# Tuning a nanobody against a Nocardia tautomerase cis-CaaD-like domain-containing protein

Target sequence: MPLWHIYHPADTYSDQDKQDFARDITALYTKFGLPDFYVVVLFREIDESSIYVAGRPARDTVRIVVEHLARHLDDPDMRRRSTQALNAIMEPYTGGRGLHWEFHTYESPRDLWMIAGQFPPDAGSEAEQAWARAGKPLPLSP

Starting nanobody, numbered sequentially rather than by an antibody scheme: QVQLQESGGGLVQAGGSLRLSCAASGSITDGNRVGWYRQAPGKQREFVAISFEDIILYAGSVKGRFTISRDNAKNTVYLQMNSLEPEDTAVYYCNVRKGNYEYWGQGTQVTVSA

The two are predicted to dock like this:
Amino acid sequence: MPLWHIYHPADTYSDQDKQDFARDITALYTKFGLPDFYVVVLFREIDESSIYVAGRPARDTVRIVVEHLARHLDDPDMRRRSTQALNAIMEPYTGGRGLHWEFHTYESPRDLWMIAGQFPPDAGSEAEQAWARAGKPLPLSP
Amino acid sequence: QVQLQESGGGLVQAGGSLRLSCAASGSITDGNRVGWYRQAPGKQREFVAISFEDIILYAGSVKGRFTISRDNAKNTVYLQMNSLEPEDTAVYYCNVRKGNYEYWGQGTQVTVSA
Repeated sequence: MPLWHIYHPADTYSDQDKQDFARDITALYTKFGLPDFYVVVLFREIDESSIYVAGRPARDTVRIVVEHLARHLDDPDMRRRSTQALNAIMEPYTGGRGLHWEFHTYESPRDLWMIAGQFPPDAGSEAEQAWARAGKPLPLSP
Repeated sequence: QVQLQESGGGLVQAGGSLRLSCAASGSITDGNRVGWYRQAPGKQREFVAISFEDIILYAGSVKGRFTISRDNAKNTVYLQMNSLEPEDTAVYYCNVRKGNYEYWGQGTQVTVSA
């Protein structure tokens, strides 16, 4: 469901930082009953000579791309609040460390999303709750 | 324009407690991110705690010991600091974000003696 790409320079995040950051991201989604394994976080280290902002090398910049599969918000106020929530999760690991950061969010349709060869069960269904309790995808019953 | 004033800092022995307060000159709501940061001499300002709607996050070094809260009716943000250690010694800053605008207090000194 959520896929996070965190593009950062070398030596920005320790292994403990990555673990803590990914846990904070996951907690945002599991509060609403989503299985924790829906949350995928990829830390993408970018060589310090390969990040440019305003046409200049940028060594203290983190760029984040968030994709929300099977989620669509039409209300601009709801979109703004959702975006502010994502920013609140990021800030301890970005601005809170003196780094510049920028992010944006994509949305993708549910019917373009599979886990382990299955279309995930409907949001809030008994099957989704069973997946959440198991911590992994389960075979879906007819 | 929002002005923030911290209070409640001081000298305390290790193991003790303090409650910091941050009075805001304008209204704050759950849709405004509030937070606490700290800066020890010669170090960069570091994250301590934030609260935004039902999201509450703490730095690993203070989790379980510190609690951020707010009273929106009084336009006040709090930081309850328990089990204080000498490494908690710093100037503590209140921070509020309202939309695109970020506001900082002047800071309050917390000193924890062994």

All structures and binding effects here are computed, not measured.

## CDR2 and the target's helices

What happens when the nanobody takes the mutations phenylalanine 52 to leucine, glutamate 53 to aspartate and leucine 57 to arginine? Predicted binding is far weaker. Originally, Phe52 rests on target Gln84, Ala85 and Ala88, Glu53 grazes target Arg81, and Leu57 meets target Asp24 and Ile89. The variant cannot be placed reliably, so its contacts are unknown.

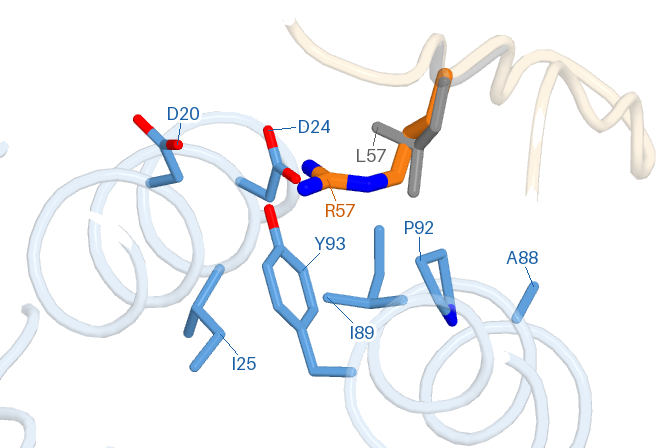
Leucine 57 to arginine, overlaid on the earlier pose, with the old side chain gray, the new one orange and target residues, including Asp24 and Ile89, blue. These views use one predicted model apiece and draw its polar contacts as dashes; the discussion ignores those that don't recur across predictions.

How does phenylalanine 52 to asparagine fare alone? Predicted affinity is much lower than at the start. No dependable pose emerges, but a small polar amide probably cannot cover the target's alanines as the ring does.

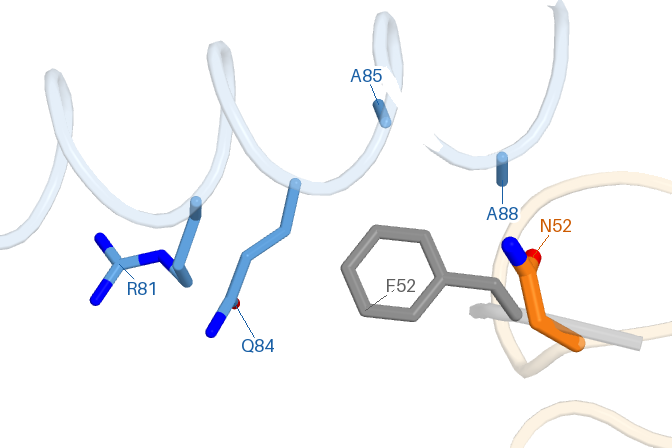
Phenylalanine 52 to asparagine, near target Gln84, Ala85 and Ala88.

What about phenylalanine 52 to tyrosine? This is predicted to diminish binding. Tyrosine adds only a hydroxyl to the ring lying on the target helix, and with the new pose uncertain, contacts do not explain the loss.

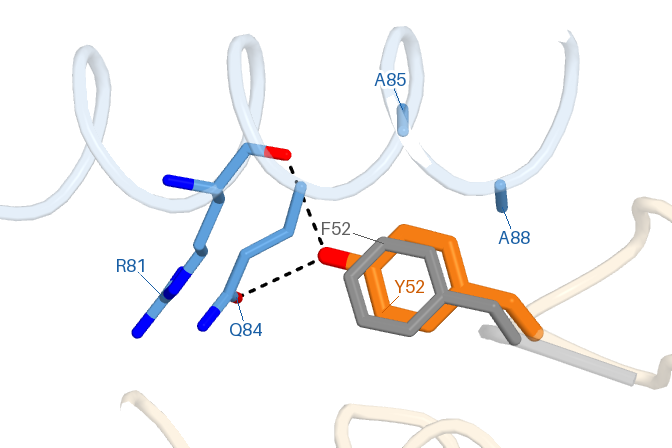
Phenylalanine 52 to tyrosine, beside target Arg81, Gln84, Ala85 and Ala88.

What follows from phenylalanine 52 to isoleucine with arginine 97 to glutamine? Predicted binding is far weaker than at the start. The step removes both the flat ring and the CDR3 charge that pairs with target Glu91. Either loss could matter, and the variant has no trustworthy placement.

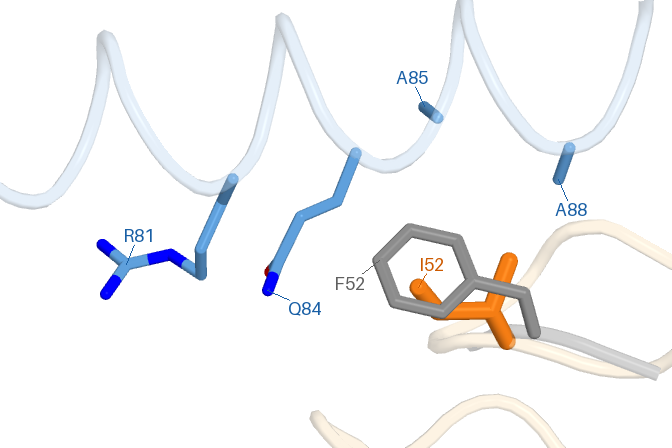
Phenylalanine 52 to isoleucine, with target Gln84, Ala85 and Ala88.

And glutamate 53 to leucine with leucine 57 to glycine? Predicted affinity is much lower, leaving the starting design as the current lead. The pose is unresolved, though glycine has no side chain to replace leucine against target Asp24 and Ile89, and may also loosen the backbone.

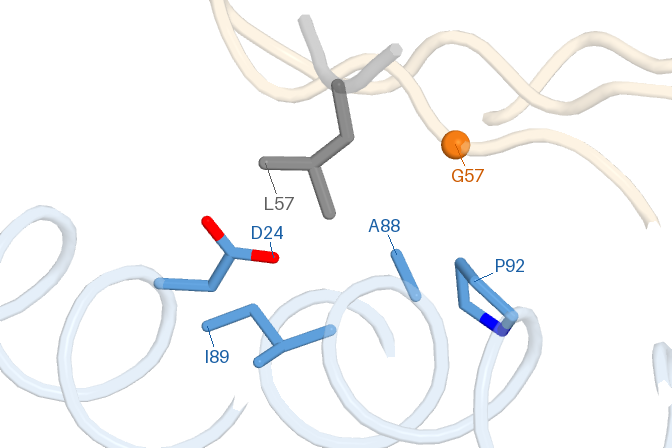
Leucine 57 to glycine, near target Asp24, Ile89 and Pro92.

## CDR1 opposite target Arg81 and Glu91

What do glycine 31 to leucine and arginine 33 to glutamine do together? They are predicted to boost binding, and both enter the current lead. Where Gly31 only brushes target Gln84, Leu31 lies against target Arg81, whose long hydrocarbon stem can suit a nonpolar neighbour. Position 33 trades a salt bridge with target Glu91 for a hydrogen bond, while binder Ile50 shifts from target Pro92 to Glu91. Neither mutation can be credited separately.

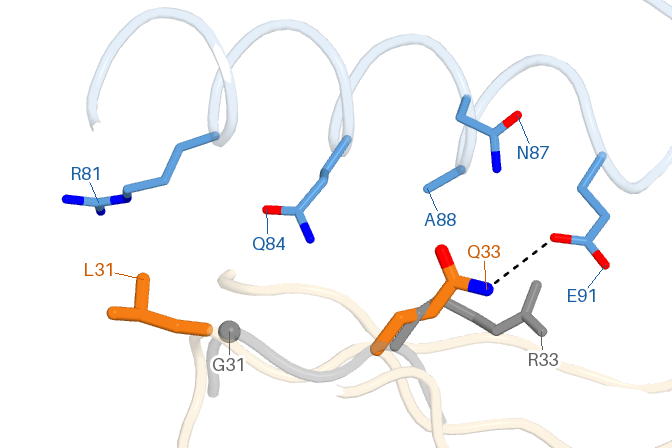
Arginine 33 to glutamine and glycine 31 to leucine, with target Arg81, Gln84 and Glu91.

## CDR2 and its neighbouring loops

How does the current lead respond to isoleucine 55 to leucine? Predicted binding is weaker. Ile55 reaches target Leu28, Ala85 and Ile89, whereas Leu55 keeps only Ile89. The side chains are equal in size, so branching probably determines the fit to this nonpolar patch.

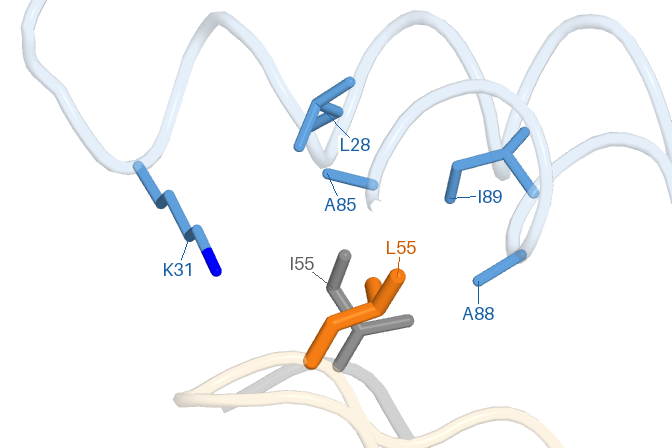
Isoleucine 55 to leucine, among target Leu28, Ala85 and Ile89.

What comes of phenylalanine 52 to proline, glutamate 53 to glutamine and arginine 97 to isoleucine? The step is predicted to diminish binding sharply. In the current lead, Glu53 and Arg97 form salt bridges with target Arg81 and Glu91, respectively. Both charges disappear along with the ring, and proline may distort the loop, although no reliable pose confirms this.

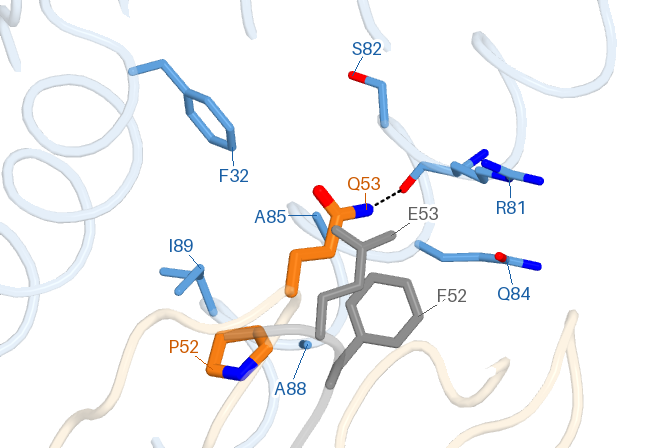
Phenylalanine 52 to proline and glutamate 53 to glutamine, near target Arg81, Gln84 and Ala85.

What about leucine 31 to arginine, leucine 57 to isoleucine and glycine 99 to leucine? Predicted affinity is far lower. Arg31 gains a salt bridge with target Asp77 and a backbone hydrogen bond with Gln84, but sits near the target's positive Arg81. Ile57 loses target Asp24, binder Ile55 loses target Ile89, and position 99 makes no lasting contact either way. Repulsion and lost packing plausibly outweigh the new bonds.

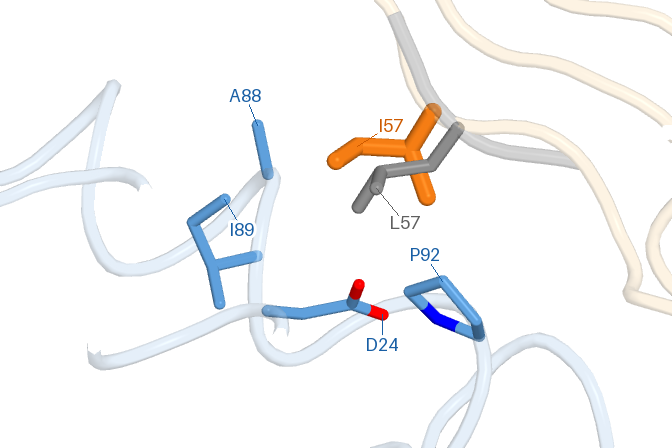
Leucine 57 to isoleucine, beside target Asp24 and Ile89.

How do phenylalanine 52 to leucine and leucine 57 to phenylalanine fare? Predicted binding is much weaker. The swap preserves composition but yields no settled pose, suggesting that the target surfaces around Ala85 and Asp24 need particular shapes as well as nonpolar cover.

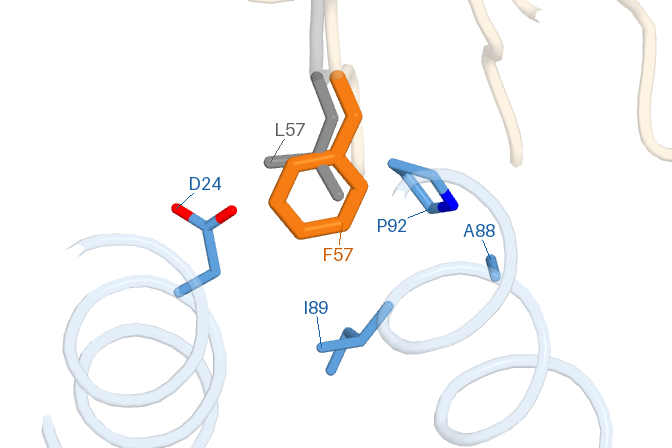
Leucine 57 to phenylalanine, with target Asp24, Ile89 and Pro92.

What does aspartate 54 to asparagine do? Predicted affinity is about the same, and the current lead keeps aspartate. The neutral amide loses the salt bridge to target Lys31 but retains the backbone hydrogen bond, so the charge seems to add little here.

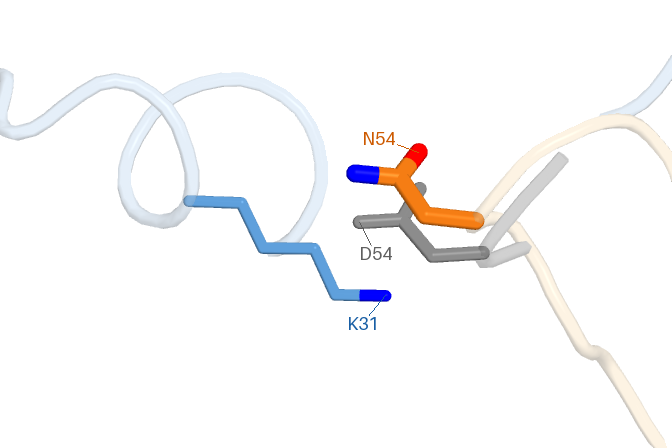
Aspartate 54 to asparagine, beside target Lys31.

## The flanks of CDR2 around target Ala88

What is the effect of isoleucine 50 to leucine? Predicted binding is stronger, and Leu50 joins the current lead. Both side chains touch target Ala88 and Glu91, so the contacts alone do not explain the gain. Leucine's more distant branch point may simply fit better.

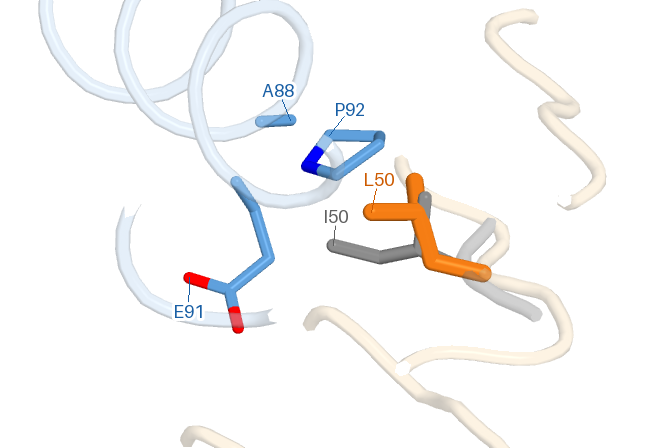
Isoleucine 50 to leucine, with target Ala88, Glu91 and Pro92.

And threonine 29 to serine, leucine 57 to methionine and arginine 97 to glutamine? Predicted affinity is higher, and all three are carried forward. Flexible Met57 keeps leucine's contacts with target Asp24, Ile89 and Pro92. Position 29 has no stable contact before or after, and Gln97 gives up what is by now only a glancing touch on target Asn87.

Elsewhere, binder Phe47 gains packing against target Glu91 and binder Asn100 hydrogen-bonds to target Arg80, while binder Tyr37 and Ile55 lose packing against target Glu91 and Leu28, respectively. The benefit cannot be traced to one mutation.

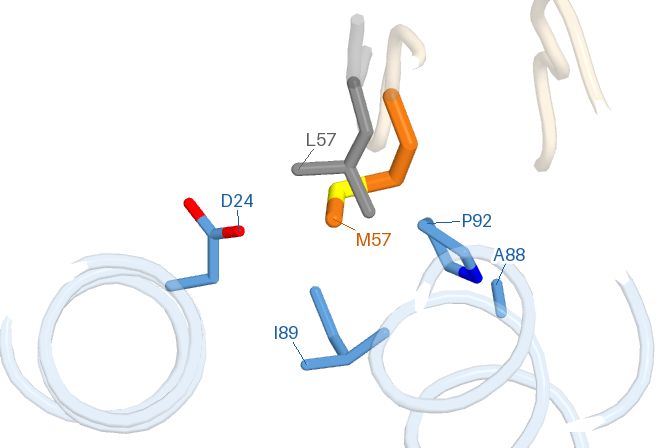
Leucine 57 to methionine, near target Asp24, Ile89 and Pro92.

What happens with leucine 50 to threonine and aspartate 54 to tyrosine? The pair is predicted to diminish binding greatly. Threonine offers less nonpolar surface to target Ala88 and Glu91, and bulky tyrosine cannot keep the salt bridge to target Lys31. Without a credible pose, these remain possible causes.

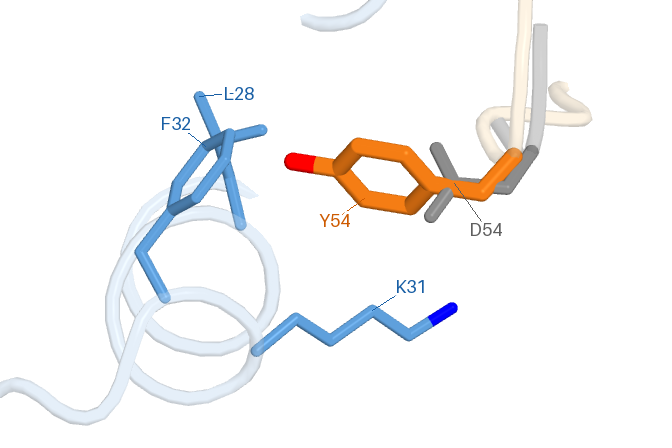
Aspartate 54 to tyrosine, near target Leu28, Lys31 and Phe32.

How about leucine 50 to isoleucine, aspartate 54 to asparagine and asparagine 100 to phenylalanine? Predicted binding is far weaker. The variant's placement is uncertain, but it reverses the favourable change at 50 and removes the amide at 100, the position that hydrogen-bonds to target Arg80. These seem likelier causes than Asn54, which is tolerated alone in an earlier step.

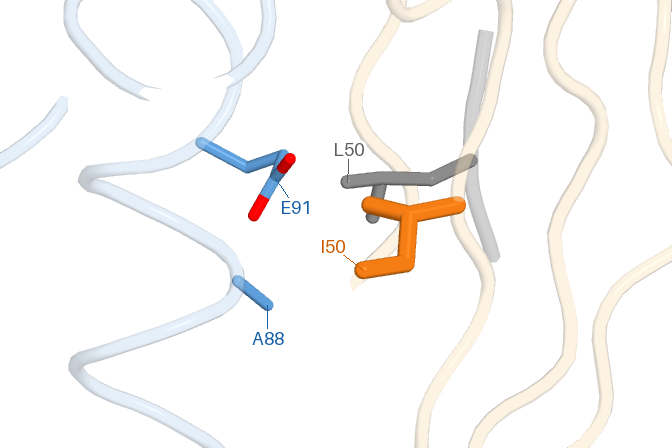
Leucine 50 to isoleucine, beside target Ala88 and Glu91.

## CDR1 and CDR2 at target Arg81

What results from leucine 31 to glycine with phenylalanine 52 to tyrosine? Predicted affinity is essentially unchanged, so the current lead stays. Gly31 loses contact with target Arg81, while Tyr52 hydrogen-bonds to that residue's backbone, keeps target Gln84 and Ala85, and adds Ala88. Gains and losses may cancel. Since tyrosine lowers predicted affinity in the starting design, its effect appears to depend on its surroundings.

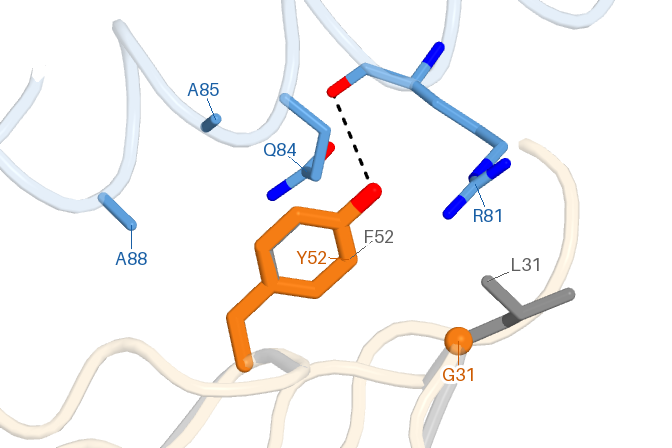
Phenylalanine 52 to tyrosine and leucine 31 to glycine, with target Arg81, Gln84, Ala85 and Ala88.

## The whole interface

The best design carries Ser29, Leu31, Gln33, Leu50, Met57 and Gln97, and its predicted binding is far stronger than the starting nanobody's.

Its sequence: QVQLQESGGGLVQAGGSLRLSCAASGSISDLNQVGWYRQAPGKQREFVALSFEDIIMYAGSVKGRFTISRDNAKNTVYLQMNSLEPEDTAVYYCNVQKGNYEYWGQGTQVTVSA

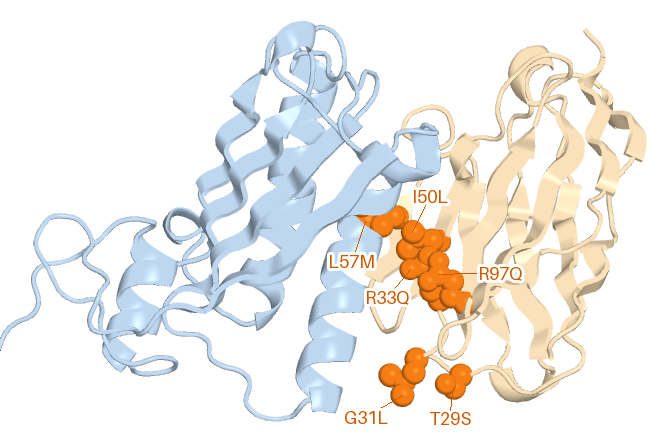
The final complex, with the target pale blue, the binder pale orange and side chains that differ from the start as orange spheres.

The predictions favor a closely fitted nonpolar surface against the target's helices: leucine at binder position 50 on target Ala88 and Glu91, an aromatic ring at 52 over Gln84 and Ala85, isoleucine at 55 by Ala85, and methionine or leucine at 57 against Asp24, Ile89 and Pro92. Framework Phe47 extends this surface to target Glu91, Pro92 and Gly96.

Around it, binder Leu31 and Glu53 meet target Arg81, while polar Tyr37, Asp54 and Asn100 engage target Glu91, Lys31 and Arg80, respectively. Neutral glutamine is acceptable at binder positions 33 and 97. The predictions argue against losing the ring at 52 or using leucine at 55. Less certainly, because these mutations come in combinations, they also disfavor arginine at 31, threonine at 50, bulky rings at 54 or 100, and glycine, arginine, isoleucine or phenylalanine at 57.